# A minibinder against an EthD domain: side chains at a helix and loop

The target is an EthD domain-containing protein from Microbacteriaceae: MSAETPSDTHTKDAKMTDAVTPDLQAESALAIRESLITLVNSVDGRDDEFRTWYWGTHVQEVLALPGFIGARTLRLSEEPGGAAPFRYATIYEVEGSASDARNRMFSSGLSTSDAMDLSAMIVAPFTPSAV

The starting design is a helical minibinder of 84 residues: RRRRRRRVSRREIREILRELAAIVGANGPAVRFFREYYQSMGPEQFLRLIKQFLAQQLRRVRDRRLRRRMRRLLRKVERLLRRF

Co-folded model of the target and the binder:
Amino acid sequence: MSAETPSDTHTKDAKMTDAVTPDLQAESALAIRESLITLVNSVDGRDDEFRTWYWGTHVQEVLALPGFIGARTLRLSEEPGGAAPFRYATIYEVEGSASDARNRMFSSGLSTSDAMDLSAMIVAPFTPSAV
Amino acid sequence: RRRRRRRVSRREIREILRELAAIVGANGPAVRFFREYYQSMGPEQFLRLIKQFLAQQLRRVRDRRLRRRMRRLLRKVERLLRRF
């Protein structure tokens, strides 16, 4: 069996390989900011049309607005119609106030889609919590 | 250049919201959403979303009296949208 000579070297390489950590720390520093969270549905039977527009156009339009840094798009992982009334969520990371970002989102004349169900939607600002 | 059509007033927007609430219920989630955010939307975006909402409701609602009220409101919204 060979010399496992670089045991300490492997540990150091792992620490130095964590050089990606500065990128994560930069994102973490930006992530101390507020989030704007949306919960929405597609119109029944129009999910493909909705996803094409929502992910391909709408989220990109929002990200082009001042103060929107990033978006995490999510789809419900369980059967629709249970206790979870929304099939789609987006978490937007924003600079400054998420309430102000929401105002910019609504005032900017973004495109709409007939496949987006307007009977119930949540668009709400969230602040980081220490607890 | 000013057009012969005047801009949609805040009073007109509040009237649309009140009429919608009378038709579909003031405590429903859509009315709560519009009531919370109509001022930040501005009149054109608000009216476009109300139009879309009414069209969606007309596909679901069977009650003839409710449908008639929704169509009347939809026509009013469409007239206001022509000002833009």
């Amino acid at each position: 069996m060979s010399a496992e000579t670089p045991s300490d070297t492997h540990t150091k390489d792992a620490k130095m390989t964590d050089a990606v950590t500065p990128d994560l720390q930069a994102e973490s520093a930006l992530a101390i900011r507020e989030s704007l969270i949306t919960l929405v549905n597609s119109v029944d039977g129009r999910d493909d049309e909705f996803r094409t527009w929502y992910w391909g156009t709408h989220v990109q339009e929002v990200l082009a607005l001042p103060g929107f840094i990033g978006a995490r798009t999510l789809r419900l992982s369980e059967e629709p119609g249970g206790a979870a009334p929304f099939r789609y969520a987006t978490i937007y990371e924003v600079e400054g106030s998420a309430s102000d970002a929401r105002n910019r989102m609504f005032s900017s004349g973004l495109s709409t889609s007939d496949a987006m169900d307007l009977s119930a939607m949540i668009v709400a600002p969230f602040t980081p919590s220490a607890v | 250049r000013r057009r012969r059509r005047r801009r949609v007033s805040r009073r007109e927007i509040r009237e649309i919201l009140r009429e919608l609430a009378a038709i579909v219920g003031a405590n429903g989630p859509a009315v709560r959403f519009f009531r919370e955010y109509y001022q930040s939307m501005g009149p054109e975006q608000f009216l476009r979303l109300i139009k879309q909402f009414l069209a969606q409701q007309l596909r679901r609602v069977r009650d003839r009296r409710l449908r008639r009220r929704m169509r009347r409101l939809l026509r009013k919204v469409e007239r206001l949208l022509r000002r833009f």

The site combines a target helix bearing Asn103, Phe106 and Ser107 with the loop that follows it, from Gly109 to Met121, and with Val43 from another loop. In the starting design, the binder's helix 2 lies against the target's Arg102, Asn103 and Phe106 and reaches Ser119, Ala120 and Met121. Its helix 3 follows the loop, packing around Leu118 and hydrogen bonding to the exposed backbone.

All structures and binding effects described here are computed, and none is measured. Each round mutates the parent sequence, meaning the best design so far, and is judged against it.

## Where helices 2 and 3 meet the target

In round 1, the S40G and Q56F substitutions are predicted to reduce affinity sharply. The parent's Ser40 packs against the target's Asn103, while its Gln56 rests on Val43 and hydrogen bonds to the backbone of Met116 and Leu118. Phenylalanine cannot make those bonds, and glycine tends to loosen a helix. Either could matter, but the variant has no reliable modelled pose to examine.

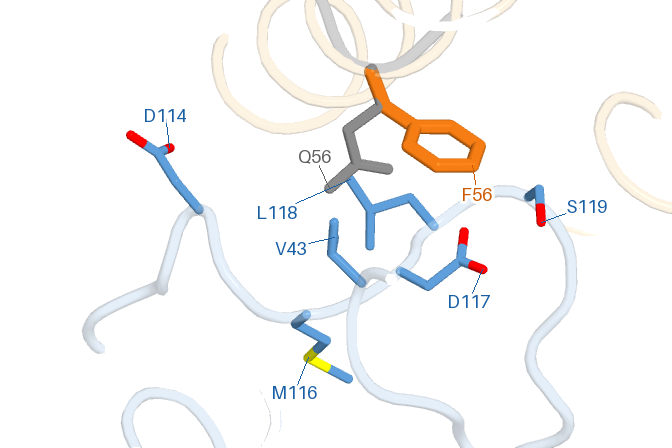
Q56F overlaid on the parent's pose near Val43, Met116 and Leu118, with the old side chain gray, the new one orange and target residues blue. These views use one predicted model apiece and draw its polar contacts as dashes; the text follows the consensus of the predictions, so the two can differ.

Round 2 pairs F53W with R60S, and predicted binding goes down steeply. In the parent, Phe53 packs on the target's Leu118 and Ser119, and Arg60 forms a salt bridge with Asp117. The larger indole may crowd the loop, and serine has no charge to offer the aspartate. With the variant's placement uncertain, both explanations remain inferences.

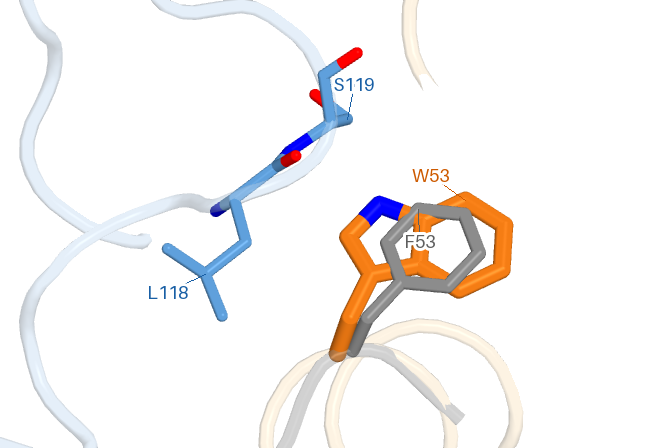
F53W overlaid on the parent's pose beside the target's Leu118 and Ser119.

Carrying M41L and Q52I in round 3, the binder forms a predicted interaction far stronger than the parent's. Leu41 packs on the target's Phe106, as methionine did. Ile52 gives up glutamine's hydrogen bonds to the backbone of Ser113 and Met116, and packs on Asp114 as well as Leu118. Nearby, the binder's Gln45 gains contact with Gly109 and a hydrogen bond to the Leu110 backbone, and its Leu49 reaches Thr112, although Ser40 loses its packing on Asn103. The nonpolar side chains may seat helix 3 better along the loop, but their contributions cannot be separated. Both mutations enter the parent sequence.

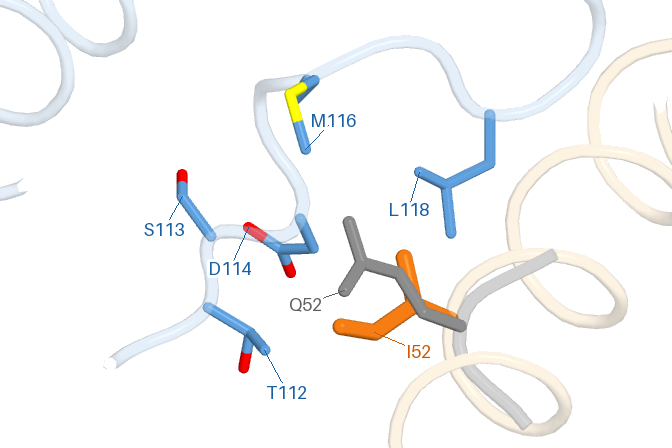
Q52I among the target's Ser113, Asp114, Met116 and Leu118.

## The Phe106 helix and the loop backbone

In round 4, Y37N with Q45N leaves predicted binding about the same. The binder's Tyr37 hydrogen bonds to the target's Arg102 and packs on it and Phe106, whereas Asn37 keeps only the Phe106 contact. Asn45, one methylene shorter than glutamine, loses the bond to Leu110 and only brushes Phe106 and Gly109. The binder's Ser40 regains its packing on Asn103. The lost contacts seem dispensable or compensated here, and the parent sequence is retained.

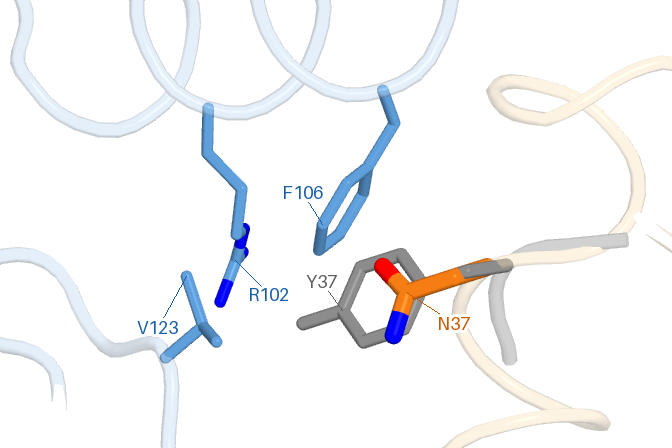
Y37N beside the target's Arg102, Phe106 and Val123.

With Q45G and Q56F in round 5, the binder is expected to bind much less strongly. Both parent glutamines bond to the target's backbone, Gln45 at Leu110 and Gln56 now at Asp114, Met116 and Leu118. Neither new side chain can do so, and no dependable pose emerges. Q56F is common to this round and round 1, which casts suspicion on it, though each time it comes with a new glycine in a helix.

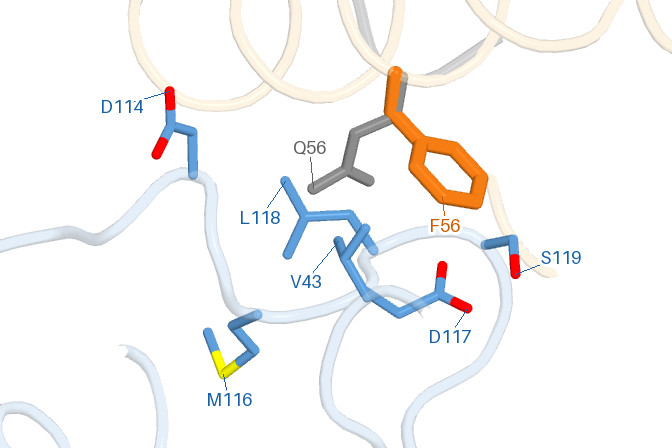
Q56F overlaid on the parent's pose near the target's Val43, Asp114, Met116 and Leu118.

Round 6 makes Y37N and S40I, and binding is predicted to improve. The binder's Asn37 again keeps Phe106 and relinquishes Arg102. Where Ser40 only grazed the target's Asn103, Phe106 and Ser107, Ile40 packs against all three, suggesting that a larger nonpolar side chain fills space along this helix. Comparison with round 4 points toward S40I, but neither mutation is tested alone. Both are carried into the parent sequence.

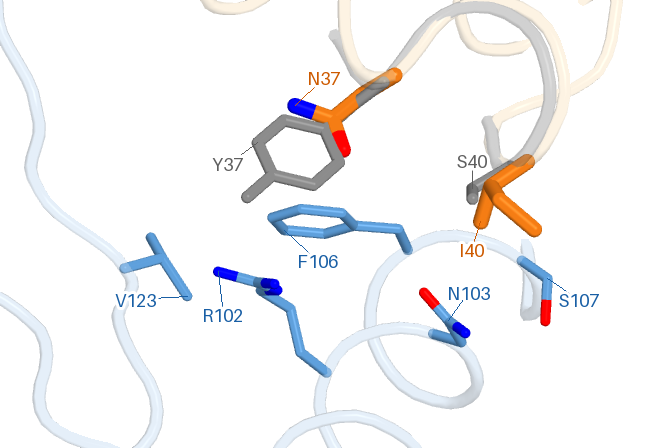
S40I and Y37N facing the target's Arg102, Asn103, Phe106 and Ser107.

## Around Leu118 and Met121

In round 7, the F53W and Q56I substitutions greatly reduce predicted affinity. The parent's Phe53 and Gln56 both engage the target's Leu118, one by packing and the other through its backbone. Isoleucine could in principle pack on Val43 but cannot replace the amide's hydrogen bonds, and tryptophan again adds bulk. The variant cannot be placed with confidence, so the cost cannot be apportioned.

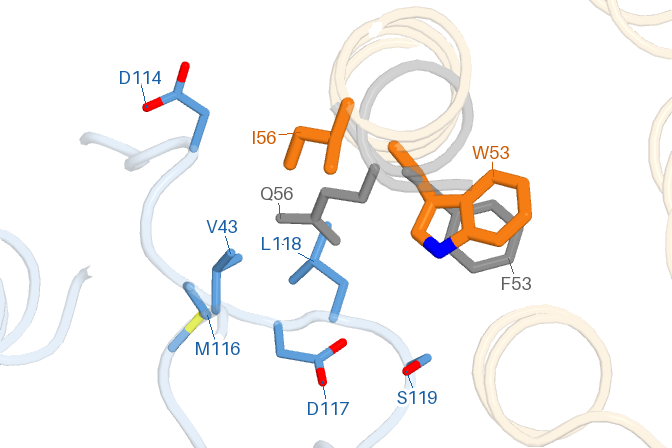
Q56I and F53W overlaid near the target's Val43, Met116, Leu118 and Ser119.

Round 8 brings R48V and I52V, and computed binding falls a long way. The binder's Arg48 lightly touches the target's Gly109, Leu110 and Thr112, while Val48 skims only Thr112. Val52 still packs on Asp114 and Leu118. Such small contact changes do not explain the size of the loss. Valine may fill the space less well, or two valines may weaken helix 3.

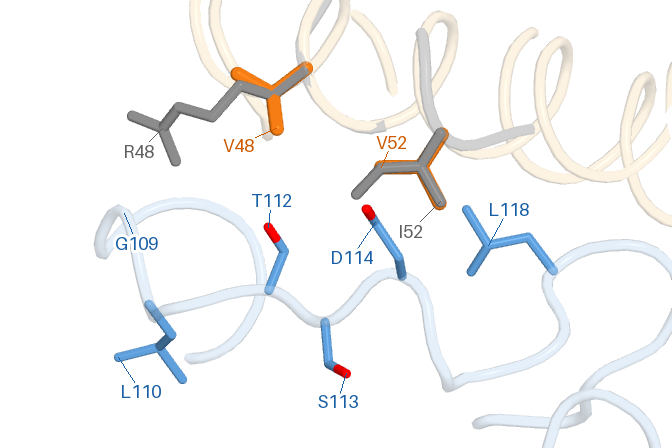
I52V and R48V along the target loop from Gly109 to Leu118.

Carrying F33M and R60N in round 9, the binder has a weaker modelled interaction than the parent. Its Phe33 packs on the target's Phe106 and Met121, but Met33 makes only glancing contact with Met121. The neutral Asn60 loses the salt bridge to Asp117 and finds no lasting partner. Aromatic packing and charge pairing disappear together, and either could account for the decline.

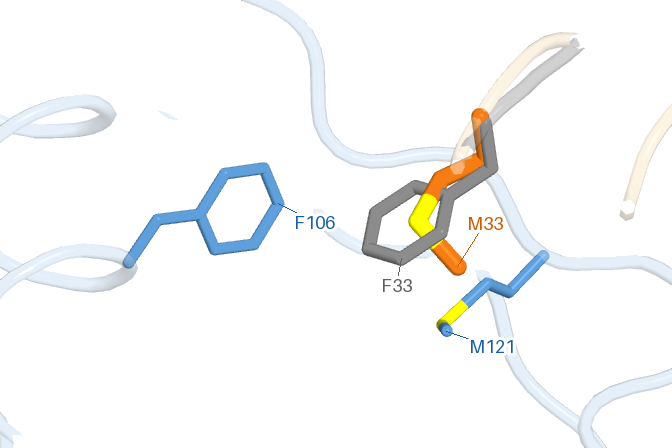
F33M beside the target's Phe106 and Met121.

In round 10, F33Y with L49I reduces predicted binding heavily. The binder's Tyr33 keeps the contacts with the target's Phe106 and Met121, though it brings a hydroxyl into nonpolar surroundings. Ile49 scarcely reaches Thr112 and Leu118, on which leucine packed, and the binder's Gln56 loses Val43. Moving the branch closer to the backbone may spoil the fit at position 49, even at unchanged size.

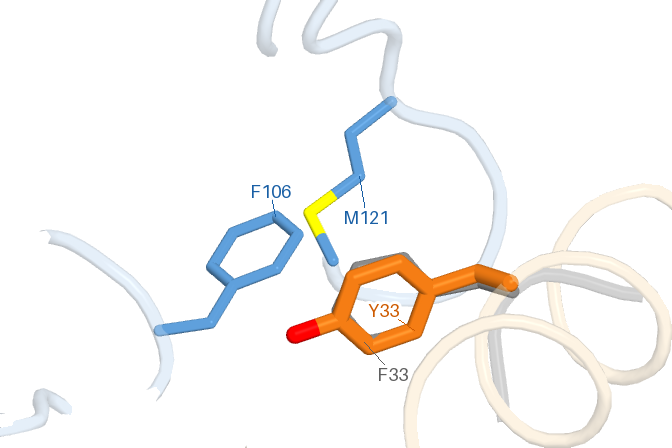
F33Y next to the target's Phe106 and Met121.

Given I52K and F53A in round 11, the binder should bind far less strongly, according to the prediction. Both parent side chains pack on the target's Leu118. Lysine introduces a charge there, alanine removes the ring, and the variant finds no convincing pose. Any attraction between lysine and the nearby Asp114 is apparently not enough to compensate.

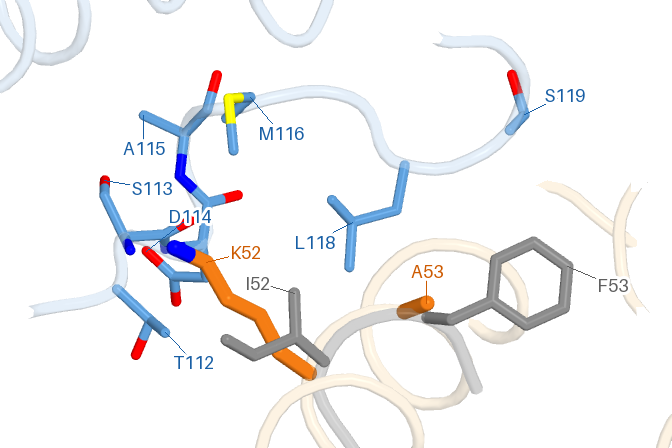
I52K and F53A overlaid on the parent's pose near the target's Asp114, Leu118 and Ser119.

Round 12 makes L41F and F53H, and binding would probably be compromised. The binder's Phe41 still packs on the target's Phe106, and His53 on Leu118 and Ser119, but its Leu49 loses Thr112. The more polar imidazole may suit Leu118 less well, or the larger residue at 41 may shift the helices. The contacts do not decide between these readings.

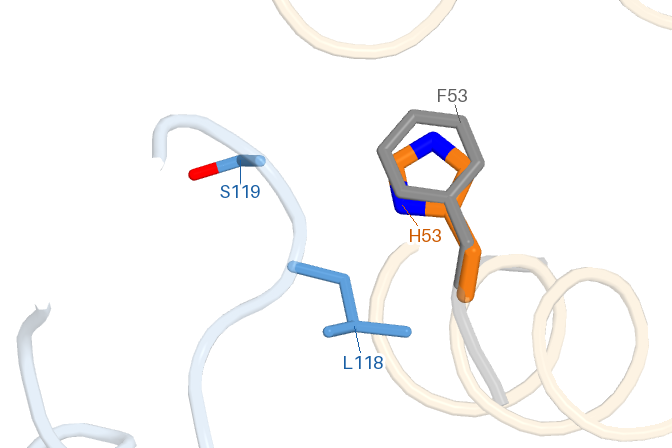
F53H against the target's Leu118 and Ser119.

## Along the loop from Gly109 to Ala120

In round 13, the P29Y and R48Y substitutions lower predicted affinity by a large margin. The binder's Pro29 packs on the target's Ala120, and Tyr29 extends that contact to Phe86 and Ile122. Tyr48 keeps only a faint contact with Thr112. Meanwhile, the binder's Ala30 loses its packing on Ser119, and Gln45 loses both Gly109 and its bond to Leu110. The bulky rings may displace the binder, so that contacts gained at one edge come with losses elsewhere.

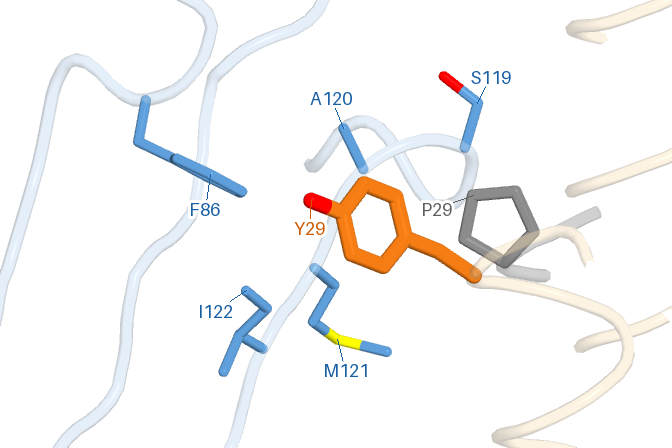
P29Y near the target's Phe86, Ala120 and Ile122.

Round 14 combines F33Y and I52V, and predicted binding drops sharply. The parent's Phe33 packs on the target's Phe106 and Met121, and its Ile52 on Asp114 and Leu118. Adding a hydroxyl to one and trimming a carbon from the other leaves no trustworthy pose. Each mutation has already appeared in a much poorer variant, suggesting a close fit at these positions without isolating either.

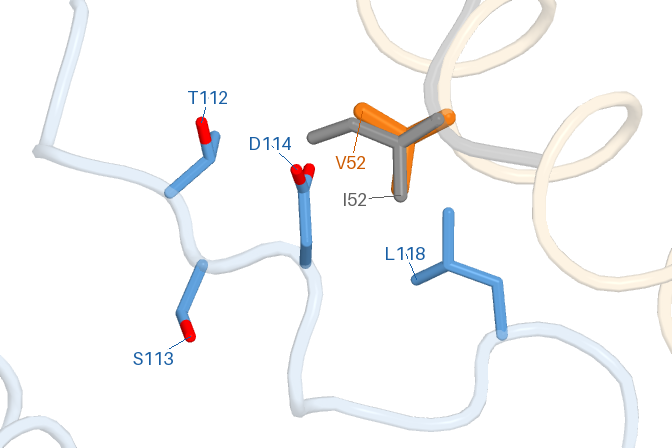
I52V beside the target's Thr112, Asp114 and Leu118.

With Q45N and R48T in round 15, the predicted interaction is weaker than that of the parent sequence. The binder's Asn45 loses the bond to the target's Leu110 backbone and only grazes Phe106 and Gly109. Thr48 just reaches Thr112, on which the binder's Leu49 no longer packs. The shorter side chains may loosen this end of the loop, although Q45N was tolerated alongside Y37N in round 4.

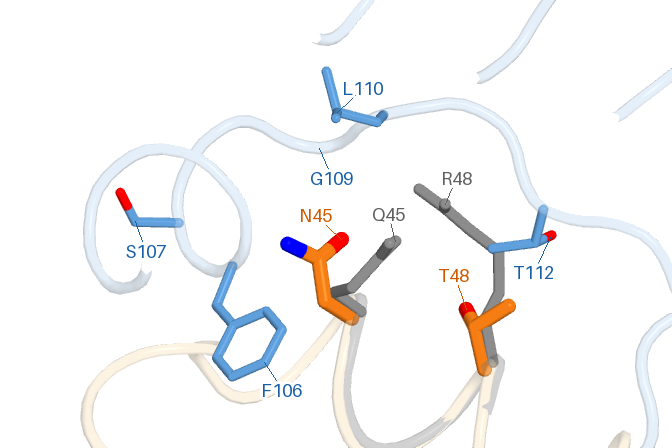
Q45N and R48T near the target's Phe106, Gly109, Leu110 and Thr112.

In round 16, I16V with Q45N strongly reduces computed binding. Position 16 lies in the binder's helix 1 and has no persistent target contact as either residue. Asn45 again lacks the Leu110 bond, and sits loosely by the target's Phe106, Ser107 and Gly109. Given round 4, that change alone is a poor explanation for so large a loss. Val16 might disturb the binder's own packing.

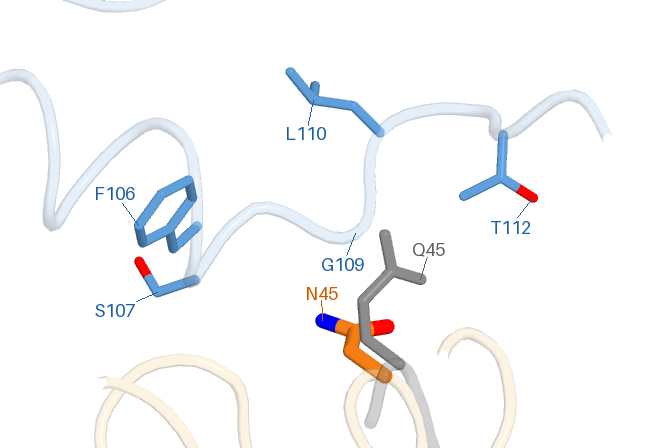
Q45N beside the target's Phe106, Ser107, Gly109 and Leu110.

Mutated by R48E and I52L in round 17, the binder is expected to bind much more weakly. Its Glu48 loses even arginine's light contacts and puts a negative charge opposite a loop that carries aspartates. Leu52 keeps the target's Asp114 but no longer packs on Leu118, and the binder's Gln45 loses its packing on Gly109. Shape thus seems to matter at position 52, though the charge reversal may share the cost.

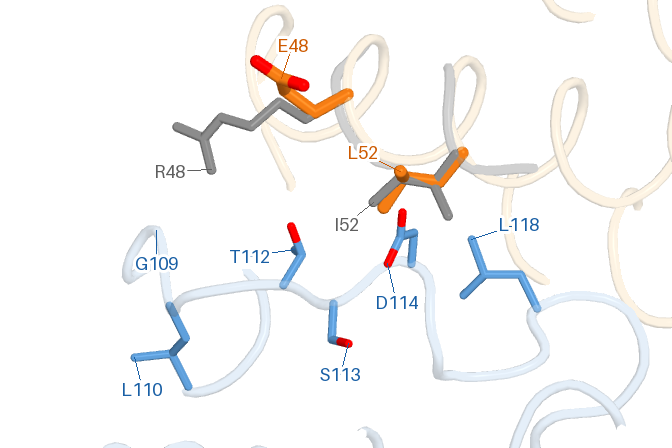
I52L and R48E along the target loop, including Thr112, Asp114 and Leu118.

Round 18 makes P29L and F33M, and predicted binding is impaired. The binder's Leu29 packs on the target's Ala120 as proline did, and this time Met33 retains both Phe106 and Met121. The contacts do not account for the decline. Both mutations replace a ring with a more flexible side chain, which may be costlier to hold in place.

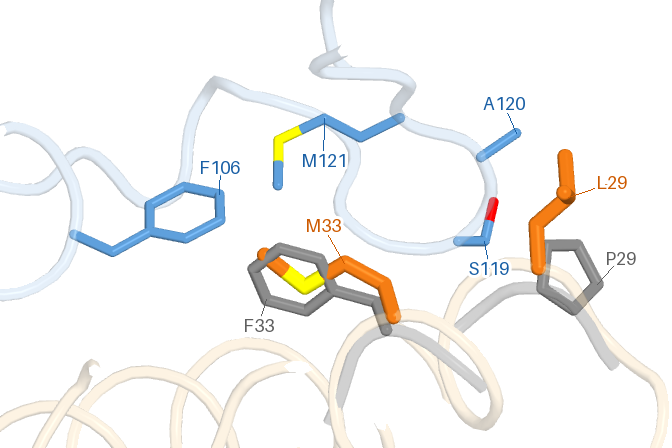
F33M and P29L near the target's Phe106, Ala120 and Met121.

## The interface as a whole

The best design is that of round 6, carrying Y37N, S40I, M41L and Q52I. It has a confidently modelled interface and is predicted to bind far better than the starting design.

Its sequence is: RRRRRRRVSRREIREILRELAAIVGANGPAVRFFRENYQILGPEQFLRLIKIFLAQQLRRVRDRRLRRRMRRLLRKVERLLRRF

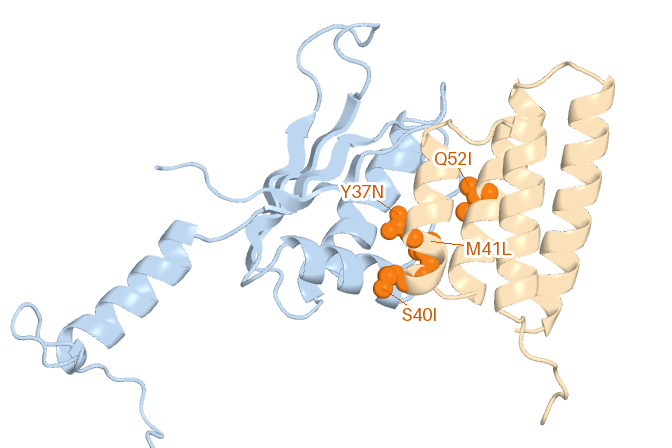
The final complex, with the target pale blue, the binder pale orange and the side chains that differ from the start as orange spheres.

The predictions favor a binder that covers two nonpolar side chains of the target, Phe106 and Leu118. Around Phe106, they favor Phe33, which also meets Met121, together with aliphatic Ile40 and Leu41. A small asparagine suffices at position 37, without a bond to Arg102. Around Leu118, they favor Leu49, Ile52 and Phe53, whose shapes appear to matter as well as their hydrophobicity.

Polar binder residues complete the preferred interface. Gln56 bonds to the target's loop backbone, and Arg60 pairs with Asp117. Gln45 reaches the Leu110 backbone, though the evidence that it is needed is mixed. Pro29 and Ala30 fit compactly against the target's Ala120 and Ser119, and every variant that replaces the binder's Arg48 fares worse despite its light contact.

Because the mutations come in pairs, cautions about single positions remain inferences. The predictions disfavor nonpolar replacements for Gln56, loss of the charge at 48 or 60, larger side chains at 29, and substitutes for Phe33, Leu49, Ile52 or Phe53, even close chemical relatives.